The target is an Mrr-like N-terminal domain-containing restriction system protein from candidate division MSBL1, possibly represented here by a single domain. Its binding site is mostly helical, with adjoining loops, and mixes charged side chains with hydrophobic patches.

Target sequence: MHVASPNEYKEFRNTIKEVLSSAEEPMTWTEIKKKAKLKQKVPNNVWVRKMEKDIGLVRERSPKGTIWRLE

Starting antibody Fv: VH: EVQLVESGGGLVQPGGSLRLSCAASGFTITNSFIHWVRQAPGKGLEWIGEIYPKSGVTNVHEKFKDRFTISVDKAKNSAYLQMNSLRAEDTAVYYCTRRNRPGKKRKYADVWGQGTLVTVSS VL: DIQLTQSPSSLSASVGDRVTITCRASESVKKYSVNLLQWYQQKPGKAPKLLIYAVSKLESGVPSRFSGSGSGTDFTLTISSLQPEDFATYYCQQKGLEYTFGQGTKLEIK

Predicted complex (target, then binder):
């Protein structure tokens, strides 16, 4: 009944990396959720900060909201 | 032009060590994942591991992590594969490769070196 | 660790043939409804070349006669009309946790 295992982070990280690398444009969290059929309402902040270091994740403001891309 | 060049291969006895180099030119490796892949003579491709040079974070296949270490020297624009306790089955051509940076419309194709041969023989 | 098994291990075909190569994973490479699989081509004495990523998306410069499909554990690479430059060894690769390759499929001229 506690936090996800280390393998869950790695699977999520590799999935986000693939989704963003395959996209023609940066994506909002809502678009990522729809593409990967994620059930989380909001992103896991611990994992987001880890992905900034692990895969070069960048989040920035845009007219359609906060967008995600790889550096 | 964008290039990766491997070096440091050669003949080594079992139990020995070698350090392979992967020198990048035409781009800065800081924001590119660098992977090491090997191929034994007449065999298929085998992934060894990767490094994200900006952070220095590595991911090495469980099979190799006790004997092989991946590192980077940003000042020399180079990545390294340190191989210890070498065995006959480690005989292979070793490649380094860079994946395109995601989100850049794949402006730069994947880059592979031509490989460096390591022969482990008594 | 996820094992990938390709079929066939080798095949012979003629220019103009339709060729299908399969890749089967020991467990699903579909993570969060995203399939983490890609395909490489390798010619003798050369480094591998990425053909297809995200199961079905062609890498820049890859001819449209190449296509990929599949989901979960079963994937295919298809060449719709074989050309002389397509005789090579083909590898699938999964990226779920660690990155592993299939054993390869050698495509030879008949």
């Amino acid at each position: 009944m506690h936090v996800a295992s280390p393998n869950e982070y790695k699977e999520f990280r590799n999935t986000i990396k693939e989704v963003l690398s395959s996209a023609e444009e940066p994506m909002t969290w809502t678009e990522i959720k729809k593409k990967a059929k994620l059930k989380q309402k909001v992103p896991n902040n611990v994992w987001v900060r880890k992905m900034e270091k692990d895969i070069g994740l960048v989040r920035e403001r845009s007219p359609k909201g906060t967008i995600w891309r790889l550096e | 032009e964008v290039q990766l060049v491997e070096s440091g291969g050669g003949l080594v006895q079992p139990g020995g060590s070698l350090r392979l180099s992967c020198a990048a030119s035409g781009f800065t490796i800081t924001n590119s994942f660098i992977h090491w892949v090997r191929q034994a003579p007449g065999k298929g491709l085998e992934w060894i591991g990767e490094i994200y040079p900006k952070s220095g974070v590595t991911n090495v296949h469980e099979k190799f992590k006790d004997r092989f270490t991946i590192s980077v020297d940003k000042a020399k624009n180079s990545a390294y594969l340190q191989m210890n306790s070498l065995r006959a089955e480690d005989t292979a051509v070793y490649y380094c490769t860079r994946r395109n940076r995601p989100g850049k419309k794949r402006k730069y194709a994947d880059v592979w070196g031509q490989g460096t041969l390591v022969t482990v023989s008594s | 660790d996820i094992q990938l098994t390709q079929s066939p291990s080798s095949l012979s075909a003629s220019v103009g043939d339709r060729v299908t190569i399969t890749c089967r994973a020991s467990e699903s490479v579909k993570k969060y409804s995203v399939n983490l699989l890609q395909w490489y081509q390798q010619k003798p004495g050369k480094a591998p070349k990425l053909l297809i990523y995200a199961v079905s998306k062609l890498e820049s410069g890859v001819p449209s006669r190449f296509s990929g499909s599949g989901s979960g554990t079963d994937f295919t690479l298809t060449i719709s009309s074989l050309q002389p430059e397509d005789f090579a060894t083909y590898y699938c690769q999964q990226k779920g946790l660690e990155y592993t390759f299939g054993q390869g499929t050698k495509l030879e001229i008949k």

H: and L: mark the binder's heavy and light chains, target residues have no prefix, and numbering is sequential along each chain. All structures and outcomes here are computed predictions, with nothing measured in a lab.

## Trial 1

L:V55A shortens a CDR-L2 residue with no stable target contact. Predicted binding shows no real movement. Alanine makes no contact either, which probably explains why, and the starting sequence remains the working design.

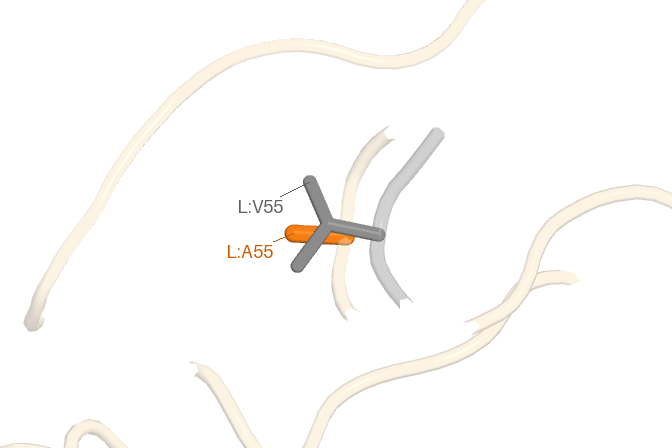
L:V55A is shown with the old side chain gray and the new one orange; target residues, blue in close-ups, are too distant to appear. These views use one predicted model apiece and draw its polar contacts as dashes; only those that persist from model to model count as bonds in the text.

## Trial 2

H:P102R replaces a CDR-H3 proline resting on S21, H:K104R a lysine without steady contact, and L:G96K a CDR-L3 glycine whose backbone hydrogen-bonds to N14. Following these changes, the binder is predicted to bind more strongly, and it becomes the working design.

H:R102 forms a backbone-to-backbone hydrogen bond with S21, H:R104 makes a salt bridge with E25, and L:K96 lies against E11 while keeping the N14 bond. Positive side chains plausibly suit these acidic surroundings, though no single change can take the credit.

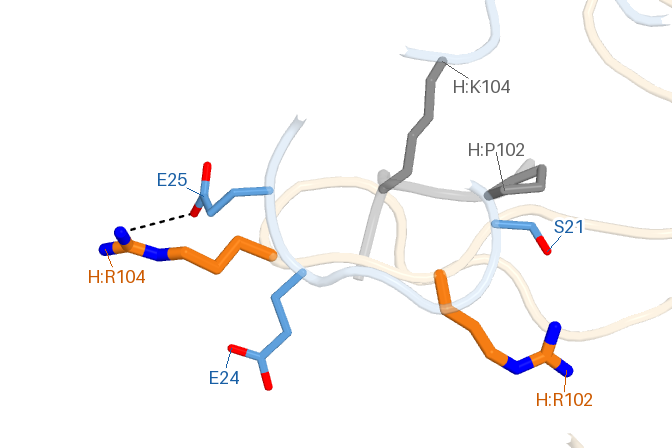
H:P102R and H:K104R appear near S21, E24 and E25, with the old binder laid onto the new pose.

## Trial 3

H:R102I replaces the arginine bonded to S21, and L:Y32F alters a CDR-L1 tyrosine nestled against F12, T15, A36 and L38. L:Y53K changes a framework residue grazing S22, while L:K57F removes a positive charge near K35. This variant is predicted to be a far worse binder than the working design. It cannot be placed reliably on the target, so contacts offer no explanation.

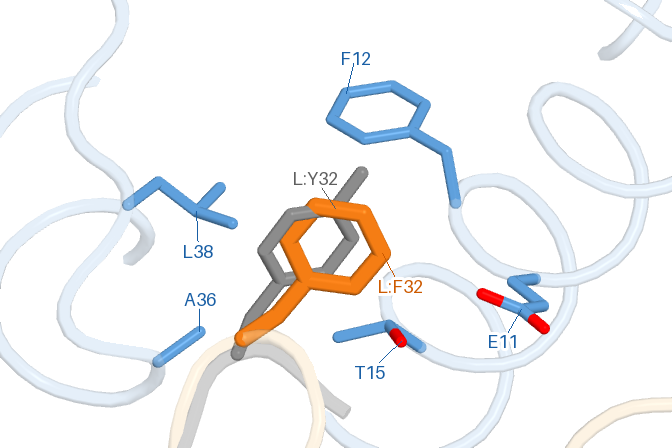
L:Y32F is shown with E11, F12, T15, A36 and L38.

## Trial 4

H:F33M replaces a CDR-H1 ring lying on K17 and I55, and H:R104S removes the partner of E25. L:S33E and L:Y53N alter residues touching K37 and, lightly, S22. Predicted binding moves sharply downward. No dependable pose emerges, so lost ring packing and a lost salt bridge are only candidate causes.

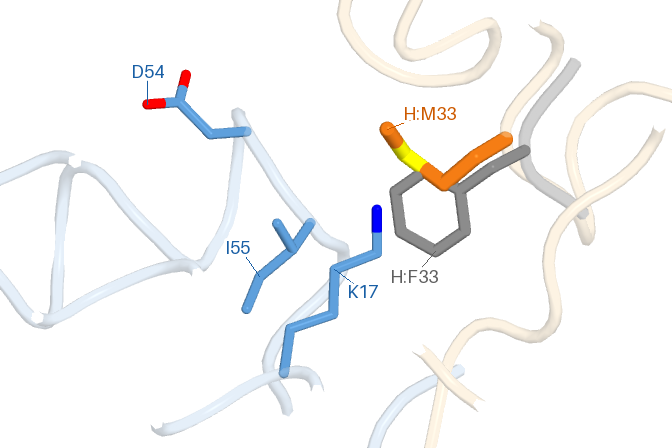
H:F33M appears near K17, D54 and I55, with the variant laid onto the earlier design's pose.

## Trial 5

H:Y52G removes a CDR-H2 ring covering D54, I55 and G56, and H:R101K replaces an arginine contacting L70 and E71. H:R106K changes a residue with no stable contact, and L:Y99T one that brushes N14 and K17. With these changes, the binder is expected to bind much more weakly. Its placement is uncertain, but glycine, having no side chain, may leave a gap where the ring sat.

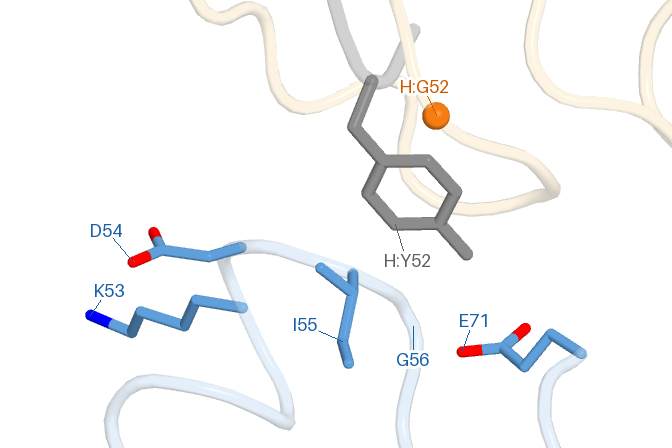
H:Y52G is shown with K53, D54, I55, G56 and E71.

## Trial 6

L:V55A returns on the current working design, where the valine still has no steady contact. The variant is predicted to be about as good a binder and is not kept. A few contacts shift elsewhere, but the alanine stays out of the interface.

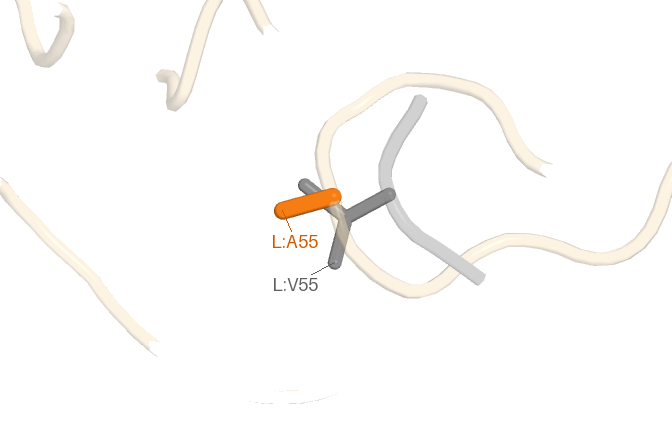
L:V55A is shown with no target residue in range.

## Trial 7

L:V34I enlarges a CDR-L1 residue resting on T15 and A36. It comes with H:N31S, H:Y108R and L:E59Q, all at positions without stable contacts. Predicted binding moves upward, and all four enter the working design.

L:I34 additionally reaches V19 and K35, neighbouring L:S33 gains hydrogen bonds to the backbone of K35 and A36, and H:S31 grazes E71. The other two remain out of contact. Isoleucine's extra carbon may fill this largely nonpolar patch better, although its effect is not isolated.

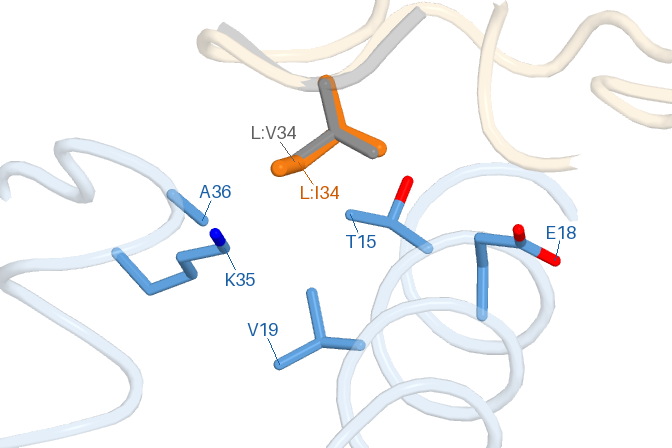
L:V34I is shown with T15, E18, V19, K35 and A36.

## Trial 8

L:Y32S removes the ring against F12, T15, A36 and L38, and L:L36T shortens a leucine on T15 and E18. L:Y53L and H:S31L alter residues touching S22 and, faintly, E71. Following these changes, binding is predicted to be much weaker.

L:S32 only skims A36, K37 and L38, L:L53 brushes E18, and L:T36 and H:L31 have no stable contacts. Thinner packing across CDR-L1 is a likely cause.

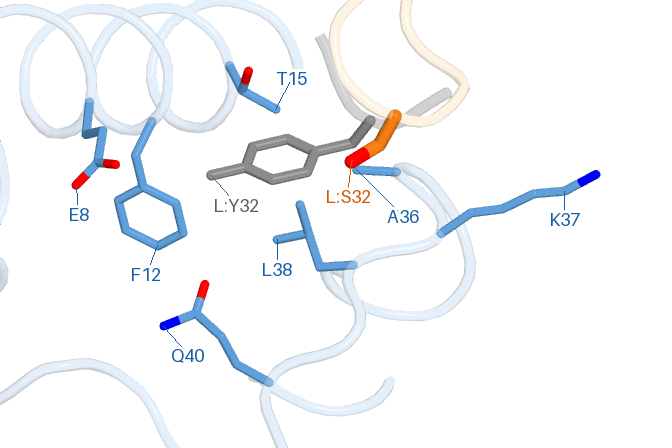
L:Y32S is shown with F12, T15, A36, K37 and L38.

## Trial 9

H:Y52F removes the hydroxyl from a tyrosine that lies on I55 and G56 and hydrogen-bonds to E71. The variant is predicted to bind about as well as the working design, which stays. Phenylalanine keeps the packing without the E71 bond, suggesting that the hydroxyl is dispensable.

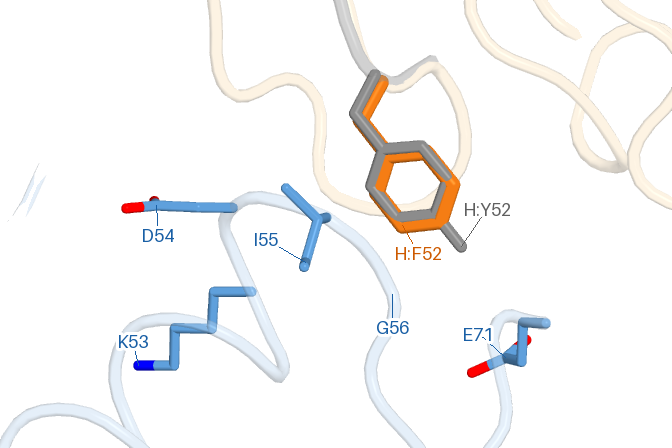
H:Y52F is shown with I55, G56 and E71.

## Trial 10

H:Y52R replaces that same tyrosine, and H:K54I removes a lysine salt-bridged to E71. H:N59D alters a residue grazing R13, and L:L97F one resting on N7 and E11. Predicted binding falls steeply.

H:R52 pairs with E71 and H:D59 with R13, while L:F97 keeps the leucine's contacts. However, H:I54 hardly reaches E71, H:S55 loses K53, and H:R102 loses its S21 bond. New salt bridges may not repay such losses, since charges must shed water to pair.

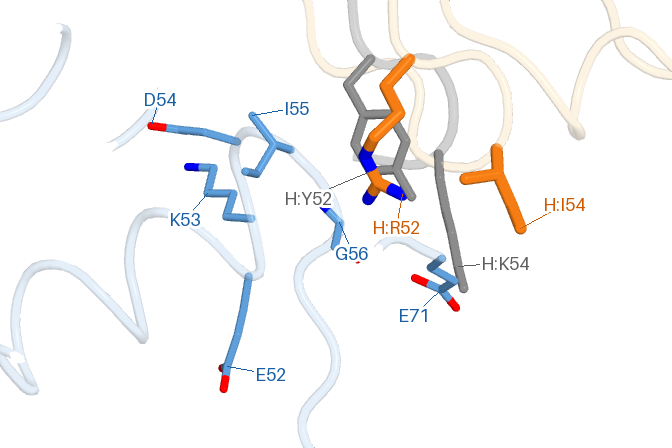
H:Y52R and H:K54I are shown with K53, I55, G56 and E71.

## Trial 11

H:R99P changes a residue at the base of CDR-H3 with no steady target contact. Following this change, the binder is predicted to bind more strongly, and the proline joins the working design.

Proline makes no contact either, but H:R104 gains a backbone-to-backbone bond with E24, while H:Y52 loses its E71 bond. Because proline restricts backbone rotation, it may help indirectly by favouring a useful loop shape.

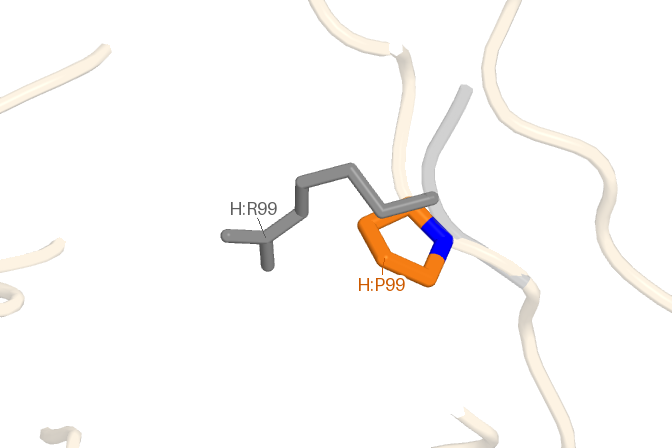
H:R99P is shown with no target residue near enough to draw.

## Trial 12

H:Y52F alters the ring on I55 and G56, and H:N59S the residue skimming R13. L:L36Y replaces a leucine on E18, and L:K95Y a lysine that salt-bridges E18 and bonds to N14 through its backbone. The variant is predicted to be a far worse binder.

L:Y36 hydrogen-bonds to T15, L:Y95 hydrogen-bonds to E18, and H:F52 adds D54, while H:S59 touches nothing steadily. The bulky tyrosines may disturb charge pairing: E18 switches to H:R102, and the H:E50 bridge to K17 disappears.

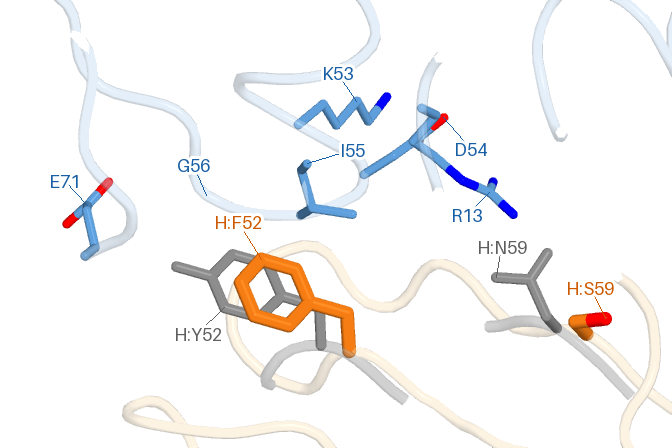
H:Y52F and H:N59S are shown with R13, D54, I55 and G56.

## Trial 13

H:Y52F is tried alone on the proline-containing working design, where the tyrosine rests on I55 and G56. Predicted binding stays about level, and the change is not kept. Phenylalanine covers the same residues, so either ring appears to serve.

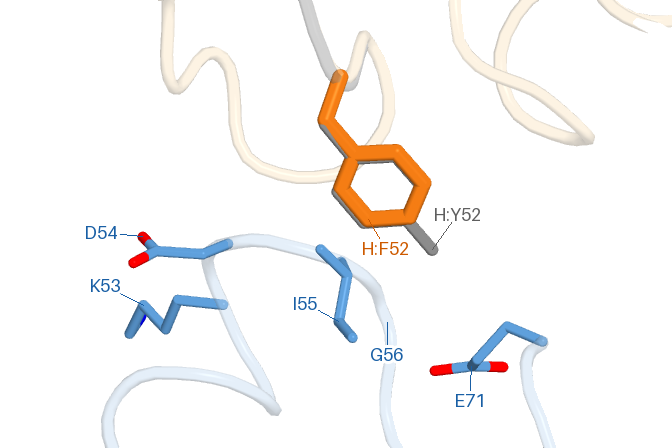
H:Y52F is shown beside K53, D54, I55, G56 and E71.

## Trial 14

H:N100R and H:D110A in CDR-H3, with L:K30R in CDR-L1, alter residues lacking stable contacts. Afterwards the binder is expected to bind about as strongly as before, and the working design stays.

Of the three, only H:R100 reaches the target, bonding to the S21 backbone. H:R102 trades its S21 bond for one to E24, and H:R101 loses its bonds to L70 and E71. Gains and losses may cancel.

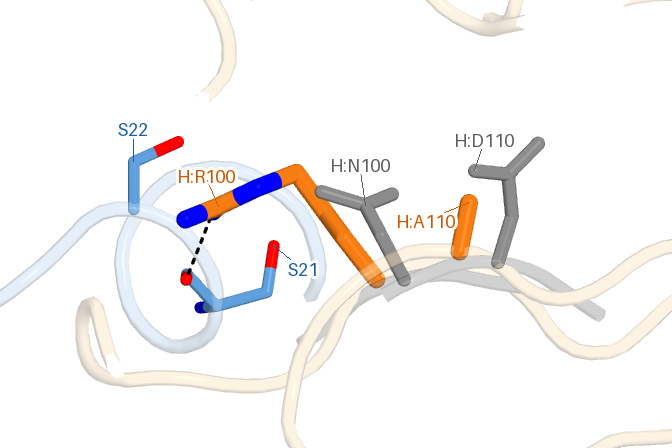
H:N100R and H:D110A are shown with S21 and S22.

## Trial 15

H:Y52F and L:L36Y again alter the ring on I55 and G56 and the leucine on E18, while L:K96G removes a lysine now salt-bridged to E11. This variant is predicted to be a much poorer binder than the working design.

H:F52 keeps its packing, L:Y36 bonds to the T15 backbone, and L:G96 retains only the N14 bond. Since H:Y52F alone is neutral, crowding by L:Y36, loss of the lysine, or both are the likelier causes.

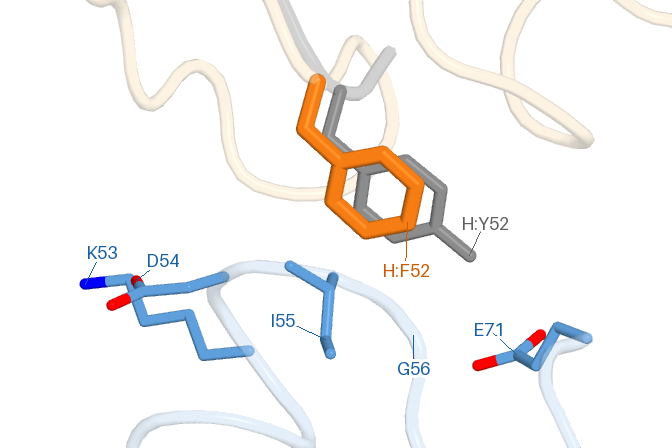
H:Y52F is shown near K53, D54, I55, G56 and E71.

## Trial 16

L:Y32R replaces the ring on F12, T15, A36 and L38, and H:R101K the arginine bonded to the backbone of L70 and E71. H:G103F alters a residue grazing A23 and E24, and L:Y53G one grazing S22. Predicted binding drops sharply.

L:R32 leaves the hydrophobic patch for K37 and K39, placing like charges together, and H:K101 holds only E71. Both plausibly contribute. H:F103 merely brushes E24, and L:G53 has no stable contact.

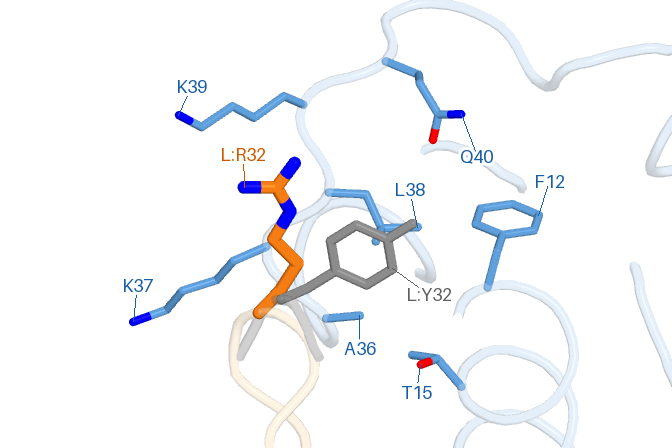
L:Y32R is shown with F12, T15, A36, K37, L38 and K39.

## Trial 17

H:S31Q and H:R106P alter residues skimming E71, L:L36Q replaces the leucine on E18, and L:Y53R the tyrosine brushing S22. Following these changes, the binder is predicted to bind far more weakly.

L:Q36 keeps E18 and adds N14 and T15, H:Q31 and L:R53 stay marginal, and H:P106 loses contact. H:R101 and H:R102 lose their bonds to L70, E71 and S21, so this proline may distort CDR-H3, though the other changes cannot be excluded.

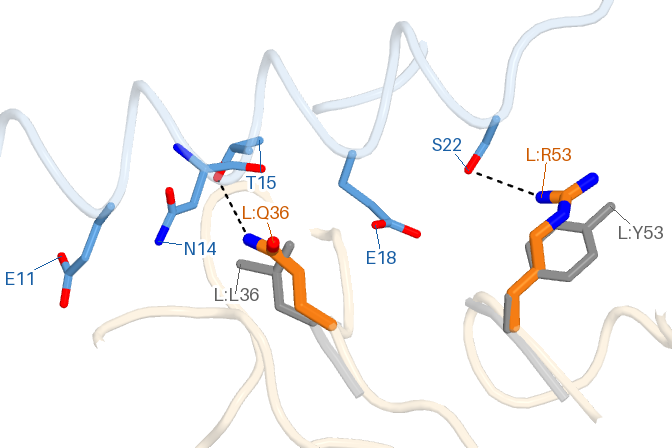
L:L36Q and L:Y53R are shown with N14, T15, E18 and S22.

The best design overall is the working design from trial 11, predicted to bind far better than the start, with a confidently modelled interface. It carries H:N31S, H:R99P, H:P102R, H:K104R, H:Y108R, L:V34I, L:E59Q and L:G96K.

Final sequence: VH: EVQLVESGGGLVQPGGSLRLSCAASGFTITSSFIHWVRQAPGKGLEWIGEIYPKSGVTNVHEKFKDRFTISVDKAKNSAYLQMNSLRAEDTAVYYCTRPNRRGRKRKRADVWGQGTLVTVSS VL: DIQLTQSPSSLSASVGDRVTITCRASESVKKYSINLLQWYQQKPGKAPKLLIYAVSKLQSGVPSRFSGSGSGTDFTLTISSLQPEDFATYYCQQKKLEYTFGQGTKLEIK

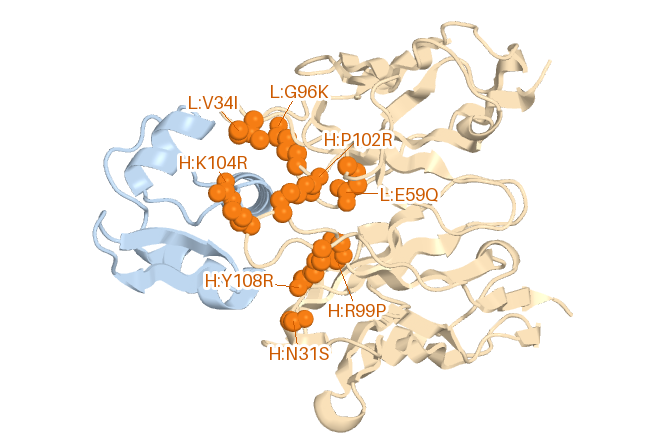
The final complex shows the target in pale blue, the binder in pale orange, and side chains differing from the start as orange spheres.

Against this target, the predictions favour hydrophobic packing bordered by matched charges. The packing comes from tyrosine at L:32 against F12 and L38, isoleucine at L:34 against V19 and A36, leucine at L:36, and rings at H:33 and H:52 over I55. Tyrosine and phenylalanine both suit H:52.

For the charges, the favoured arrangement has lysines at L:31 and L:96 facing E11, at L:95 facing E18 and at H:54 facing E71, with arginine at H:104 facing E25. Glutamates at H:50 and L:98 meet K17 and K10. Hydrogen bonds from L:S33, H:S55 and CDR-H3 to the target backbone complete the interface, and proline at H:99 helps without touching it.

The predictions argue against combinations that remove these rings or charge partners, even when new contacts appear. Every variant altering L:Y32, L:L36 or the lightly contacting L:Y53 is predicted to bind far worse. None of those changes is tested alone, but keeping all three residues is the safer choice.